The surface we are looking at is an exposed strand edge on human Centromere protein M, with a helix beside it and loops on either side. A minibinder of 84 residues covers it by laying one of its own strands along that edge.

The target sequence: MSVLRPLDKLPGLNTATILLVGTEDALLQQLADSMLKEDCASELKVHLAKSLPLPSSVNRPRIDLIVFVVNLHSKYSLQNTEESLRHVDASFFLGKVCFLATGAGRESHCSIHRHTVVKLAHTYQSPLLYCDLEVEGFRATMAQRLVRVLQICAGHVPGVSALNLLSLLRSSEGPSLEDL

The starting binder: GKYELLIELAGKADDIYYVVEGIVDPDEDDDESQEFTVYKVRRYEDDDGNEKLKSYSYDINLRELKEFLKKHPNVLSFSLVRIN

This is the structural model for those sequences.
């Protein structure tokens, strides 16, 4: 049991489900709390996991977006993400995965070079976002962005698909992720 | 036998509550082998006046469940139903 597939279940009619994966339990819960405060036409469901694969014993809704939260001050966080990625079906990397790097504001204490996470995101053809999740205002702004991205990945935004979003985000000279 | 557990607990705000669900096996000795899902649920009202739910969830073992219940003592409902 192990490979998480985006199409294992029929999509919920008005449900949007995001999976947050990371070793920073408190930060994940704080981000999830911020997301629950956002206005959203869809029924928002957030699932938190330290790592993948998920426990096999639970009947889970379809997952529309996976966000890997990487702490730039923790090599364990990076290793956990790399191992977890091995349990994600390749079809998720067509616009349904996002990397979120935290801790960049304290560069003098980073144990992970930024280019390492940039290479990781390029390897998996997935967007990379930066946010100091410890700061409430930055966290609230990121929560709002993630809800908007999730609605696109869930197919709740007419005329926009996860592949369209991925194409816009990977443009070397395209707009910042804040513009979405 | 095994039992299906469902607990609802009050949150600190009127629009927040918790749900815990999972399978309990009283004969299992290892607290870390039993898994439960905790949901933090927020009620809200959409623009049309319909009550809607948002939630986040995470998995815990029995040891962590015992710790969770100490932090959230206000049980609203409890259900334990035998399944084998």
């Amino acid at each position: 049991m192990s490979v998480l597939r985006p199409l294992d279940k029929l999509p919920g009619l008005n449900t949007a489900t995001i999976l947050l994966v990371g070793t920073e339990d408190a930060l994940l819960q704080q981000l999830a709390d911020s997301m629950l405060k956002e206005d959203c036409a869809s029924e928002l469901k957030v699932h938190l996991a330290k790592s993948l694969p998920l426990p096999s014993s639970v009947n889970r809704p379809r997952i529309d977006l996976i966000v890997f939260v990487v702490n730039l001050h923790s090599k364990y966080s990076l290793q956990n993400t790399e191992e977890s990625l091995r349990h994600v079906d390749a079809s998720f990397f067509l616009g349904k995965v996002c990397f979120l790097a935290t801790g960049a504001g304290r560069e003098s204490h980073c144990s992970i070079h930024r280019h390492t996470v940039v290479k990781l995101a390029h390897t998996y053809q997935s967007p990379l976002l930066y946010c100091d999740l410890e700061v409430e205002g930055f966290r609230a702004t990121m929560a709002q962005r993630l809800v908007r991205v999730l609605q696109i990945c869930a197919g709740h935004v007419p005329g926009v698909s996860a592949l369209n979003l991925l194409s816009l985000l990977r443009s070397s000279e395209g707009p910042s992720l804040e513009d979405l | 036998g095994k039992y299906e557990l469902l607990i609802e607990l009050a949150g600190k705000a009127d629009d927040i509550y918790y749900v815990v669900e999972g399978i309990v096996d009283p004969d299992e000795d290892d607290d870390e082998s039993q898994e439960f899902t905790v949901y933090k649920v927020r009620r809200y009202e959409d623009d049309d006046g319909n009550e809607k739910l948002k939630s986040y969830s995470y998995d815990i073992n029995l040891r962590e469940l015992k710790e969770f219940l100490k932090k959230h003592p206000n049980v609203l409902s409890f259900s334990l139903v035998r399944i084998n």

All the structures here are modelled, so every effect on binding is a prediction and has not been measured.

Binder S55 and S57, on strand 4, pair backbone to backbone with target L44, V46 and L48. Between them, binder Y56 lies against target A32, D33, L36, V46 and L48, where helix meets strand. We compare each variant with the parent, the best design up to that point.

We begin on binder strand 3 with R42W, which scores level with the parent. The arginine only grazes target L36 and K37, whereas tryptophan rests against L36. The binder also shifts, gaining contacts with the target's N terminus but losing others, including its K40 salt bridge to target D33. Gains and losses may cancel, and the parent stays.

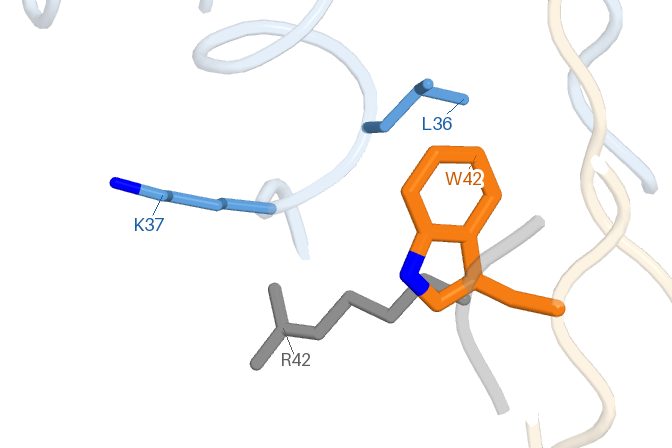
R42W beside target L36 and K37, with the old side chain gray, the new one orange and target residues blue. Here and below, any dashes link polar atoms that lie close in one sampled model; only those that persist from model to model count as bonds in the text.

Y56V/S57Y, in the paired strand, is strongly disfavored by the calculation. The binder cannot be placed reliably, so there are no new contacts to read. Valine may underfill the tyrosine's site, or the new tyrosine may crowd target H47, the serine's hydrogen-bond partner.

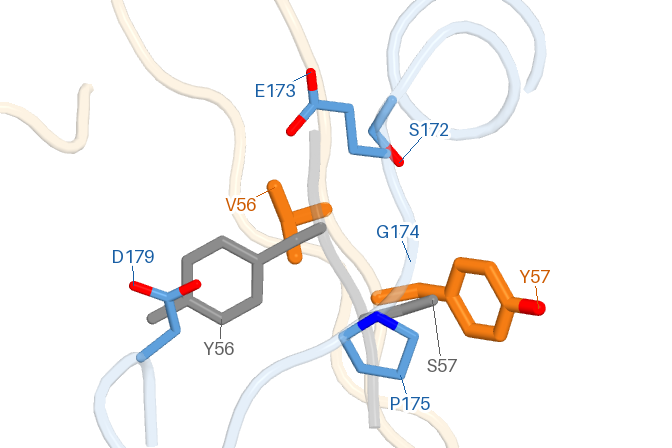
Y56V/S57Y, with the parent overlaid on the new pose and target S172, E173, G174, P175 and D179 drawn.

With E35I/K52R, the modelled interaction gets stronger. On strand 3, isoleucine keeps the glutamate's contact with target P55 and adds V58, putting a nonpolar side chain on a nonpolar patch. On strand 4, a lysine that just brushes target N14 becomes an arginine salt-bridged to target E43. Either edit could be responsible, and both pass into the new parent.

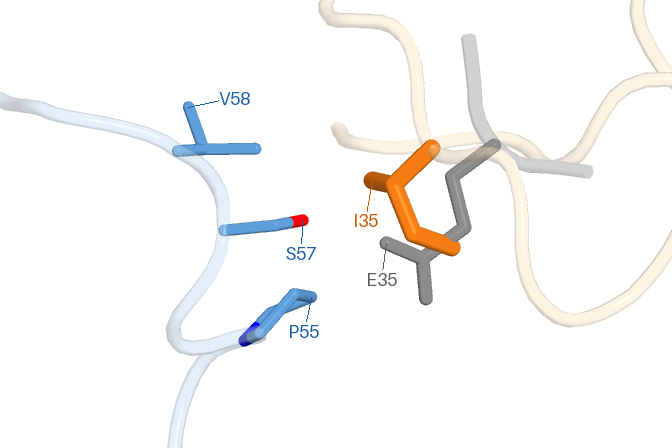
E35I with target P55, S57 and V58.

L53R, on strand 4, has an essentially neutral predicted effect and is not kept. Leucine's packing against target L10 gives way to a backbone hydrogen bond with target E43. The shifted binder gains hydrogen bonds elsewhere but loses its D59 salt bridge to target R60, apparently an even trade.

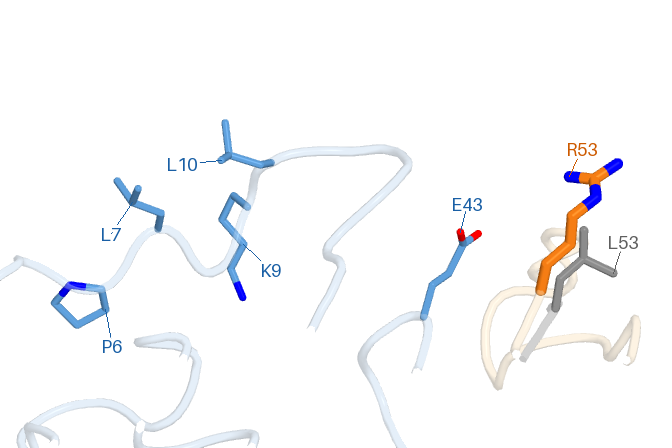
L53R among target P6, L7, K9, L10 and E43.

E4V/E8L/V81I scores far below the parent and yields no dependable pose. On strand 1, binder E4 only skims target V3, while E8 and, on strand 5, V81 have no lasting target contact. The contacts do not explain this result.

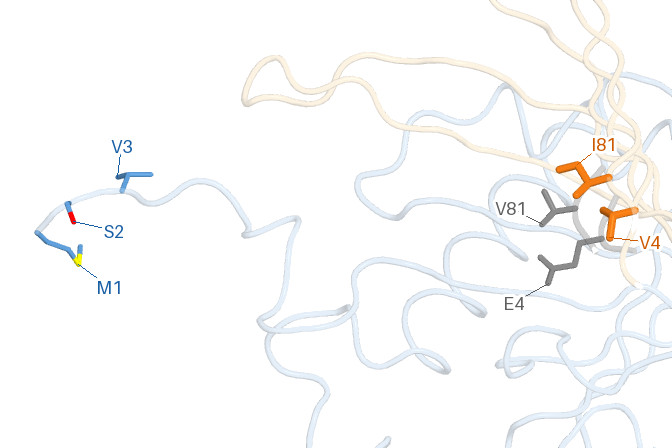
E4V and V81I with target M1, S2 and V3.

Back on strand 4, R52K/L53Y/S55Y leaves the modelled interaction about unchanged. In a shifted pose, binder Y53 meets target L4 and K9 in place of L10, and binder Y55 keeps the strand pairing while leaning on target K45. Lysine gives up the salt bridge to target E43, perhaps offsetting that packing. We keep the parent.

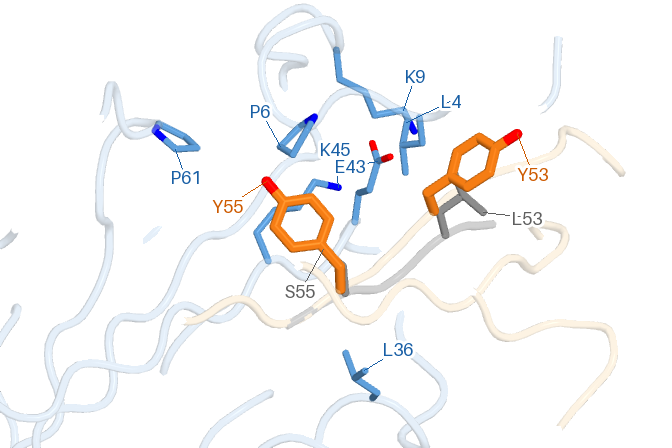
S55Y and L53Y with target L4, P6, K9, L36, E43, K45 and P61.

L6R/R52K/L53Q is computed to be unfavorable. On strand 1, arginine loses the leucine's faint contact with target L4. Binder K52 touches target E43 without a salt bridge, and binder Q53 gives up the packing on target L10. This time the edited side chains offer little in return, which may explain the drop.

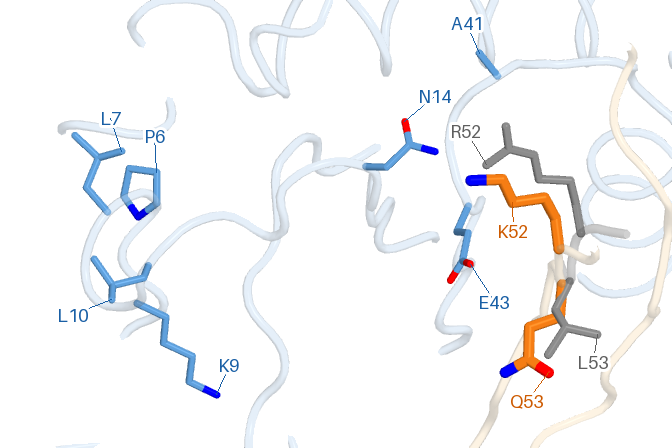
L53Q and R52K with target P6, L7, K9, L10, N14, A41 and E43.

For V19E, on strand 2, the predicted effect is negative. Valine sits against target P6, while glutamate finds no steady partner, and the binder moves, breaking its D59 salt bridge. A charge probably suits the proline ring poorly.

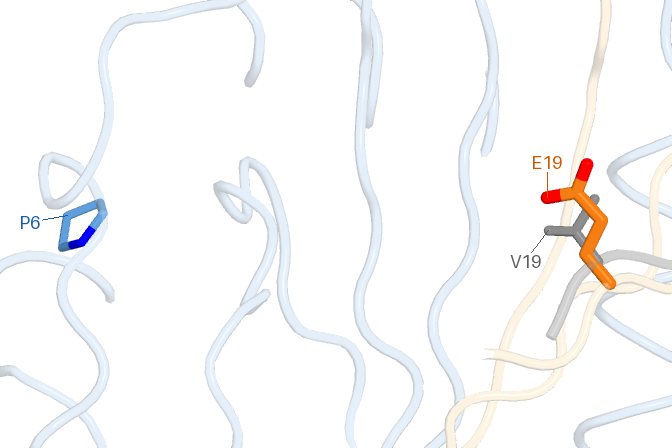
V19E and target P6.

Y39L, on strand 3, makes the modelled interaction much weaker. The tyrosine also rests on target P6, and with leucine there is no trustworthy pose. Since this edit comes alone, we can infer that hydrophobicity is not enough here, and that tyrosine's reach or flat ring matters.

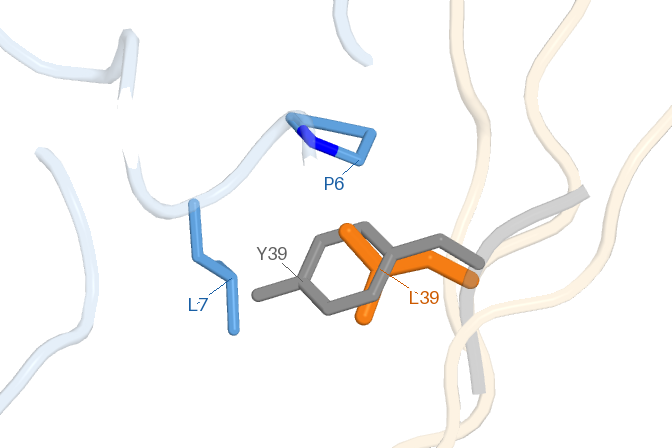
Y39L with target P6 and L7.

The calculation heavily disfavors E4Y/R43Y/S57T, leaving the binder's position uncertain. In the parent, binder E4 and R43 have little or no target contact, whereas S57 pairs with the target strand and hydrogen-bonds to target H47. A branched threonine might disturb that arrangement, but we cannot separate the edits.

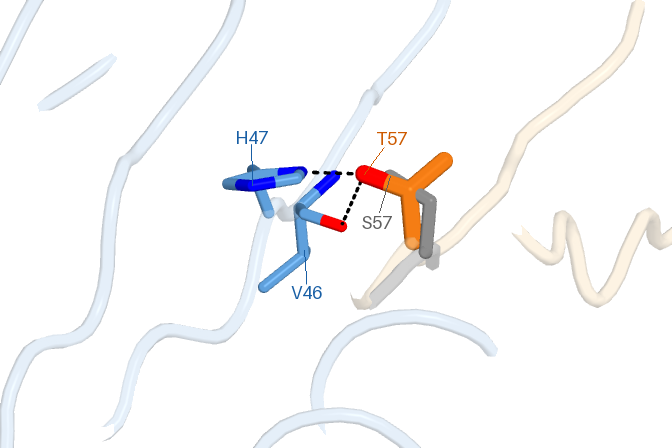
S57T with target V46 and H47.

Y17F/D47H/Y58T scores far below the parent, again without a settled pose. Binder Y17 lightly touches target P6, and the binder's loop residue D47 sits near the like charge of target D39. Any relief of that repulsion may be outweighed by removing the binder's Y58 ring from target L48.

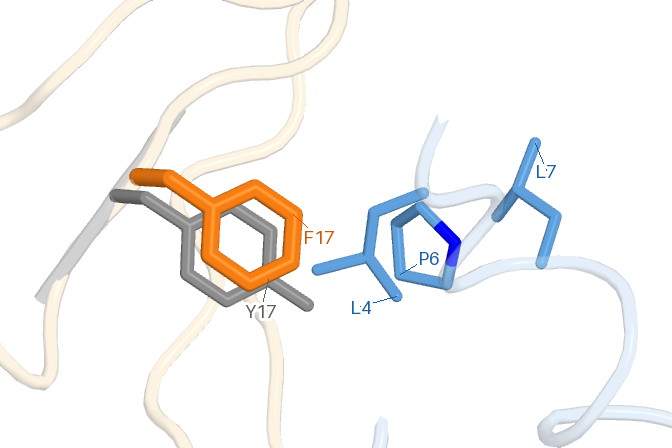
Y17F with target L4, P6 and L7.

E8Y/Y56R is computed to be very unfavorable, and no reliable complex emerges. Binder E8 has no steady contact to lose, but Y56 covers target A32, L36, V46 and L48. Putting a charge on that nonpolar patch is a plausible cause, though it is not tested alone.

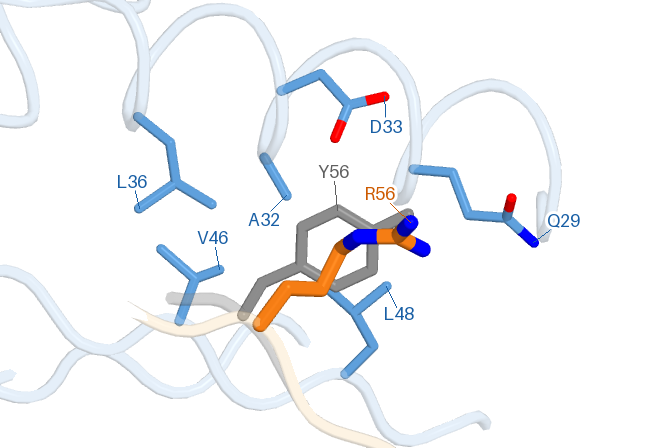
Y56R with target Q29, A32, D33, L36, V46 and L48.

With L6W/Y56M/S57F, the modelled interaction gets weaker. The pose shifts, and tryptophan spreads over target V3 through P6, where leucine hardly reaches. Phenylalanine preserves the strand pairing but loses the hydrogen bonds to target H47, and methionine loses the tyrosine's contact with target L48. Extra packing at the rim seems not to repay losses at the center.

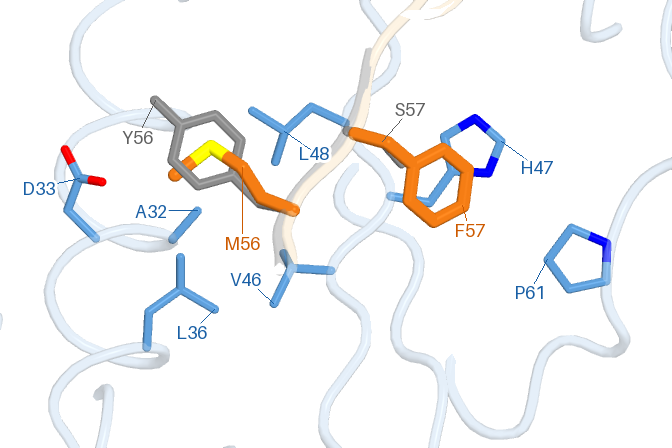
Y56M and S57F with target A32, D33, L36, V46, H47, L48 and P61.

K54N, on strand 4, scores far above the parent. Lysine already hydrogen-bonds to the backbone of target L36 and E38; asparagine keeps those bonds and adds the backbone of target L44. Its short amide can both donate and accept, which probably helps it link the helix end to the strand. As the pose adjusts, binder R42 engages target L36 and K37 and forms a salt bridge with D39. This variant becomes the parent.

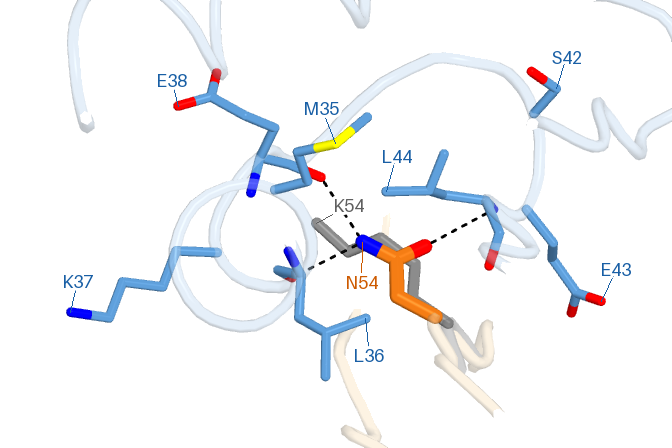
K54N among target M35, L36, K37, E38, S42, E43 and L44.

The predicted effect of S57E/D59E/K66I is strongly negative, with no credible placement of the binder. Its helical K66 has no steady target contact, but its S57 bonds to target H47 and its D59 to target R60. Longer, acidic side chains close together may fit this end of the paired strand poorly.

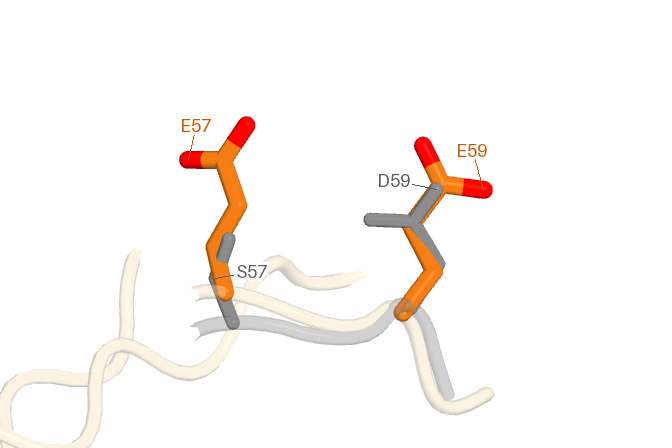
S57E and D59E, with the parent overlaid on the new pose and no target residue near enough to draw.

E51Y, on strand 4, is disfavored by the calculation. Either side chain merely brushes target E43. Elsewhere the binder gains some packing and loses its D59 salt bridge, but the local contacts give no clear explanation.

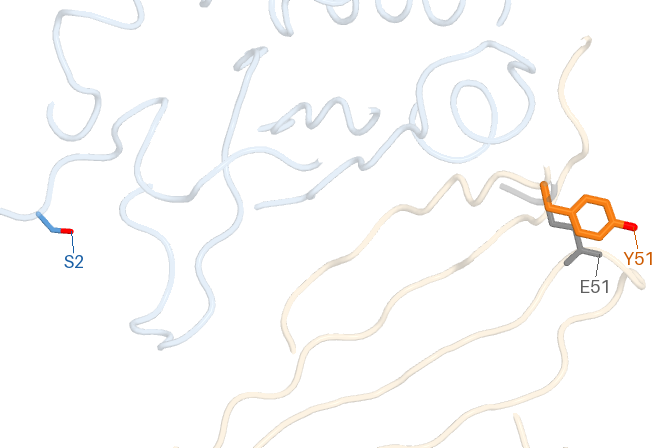
E51Y with target S2.

Y44R/Y56I/D59L scores slightly above the parent and is carried forward. On strand 3, arginine keeps the tyrosine's contacts with target D39 and C40 and adds a hydrogen bond to the backbone of target S42. Isoleucine still covers target A32, D33, L36 and L48, though it loses Q29 and V46. Leucine stays on target P55 and trades the R60 salt bridge for contact with V58. The small gain belongs to the edits as a group.

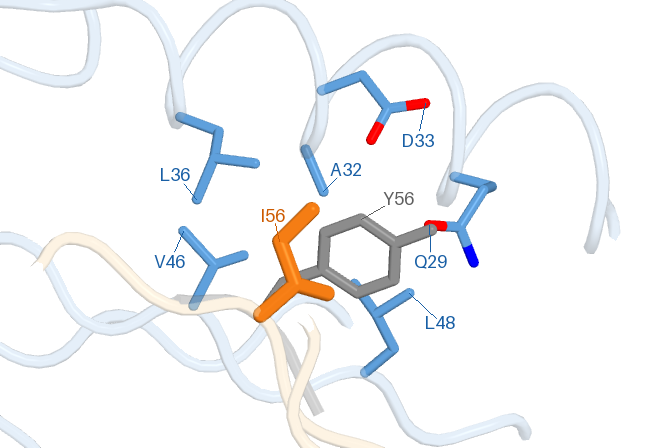
Y56I with target Q29, A32, D33, L36, V46 and L48.

That gives us the best design of the series, E35I/Y44R/K52R/K54N/Y56I/D59L, which scores far above the start and has a confidently predicted interface.

Its sequence: GKYELLIELAGKADDIYYVVEGIVDPDEDDDESQIFTVYKVRRREDDDGNERLNSISYLINLRELKEFLKKHPNVLSFSLVRIN

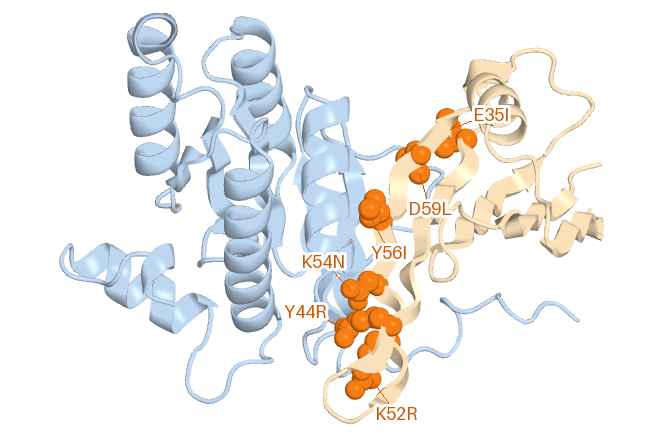
The whole final complex, with the target pale blue, the binder pale orange and side chains that differ from the start as orange spheres.

So what does this target want? The predictions favor a binder strand paired with target L44, V46 and L48, with serine at binder position 57 to hydrogen-bond to target H47. The clearest single preference is asparagine at binder position 54, facing exposed target backbone. Binder position 56 suits tyrosine or isoleucine over the patch around target L36, and tyrosine is preferred to leucine at binder position 39, near target P6 and L7.

Around that core, with less certainty because the edits come in groups, the predictions favor nonpolar side chains at binder positions 35 and 59, toward target P55 and V58, and arginines at 44 and 52, joining binder R42 along the acidic stretch from target D39 to E43. They disfavor glutamate at binder position 19, along with the combinations that put a charge at 56, replace the serine at 57 or remove the ring at 58. In these models, extra aromatic bulk at the rim is no substitute for a good fit along the paired strand.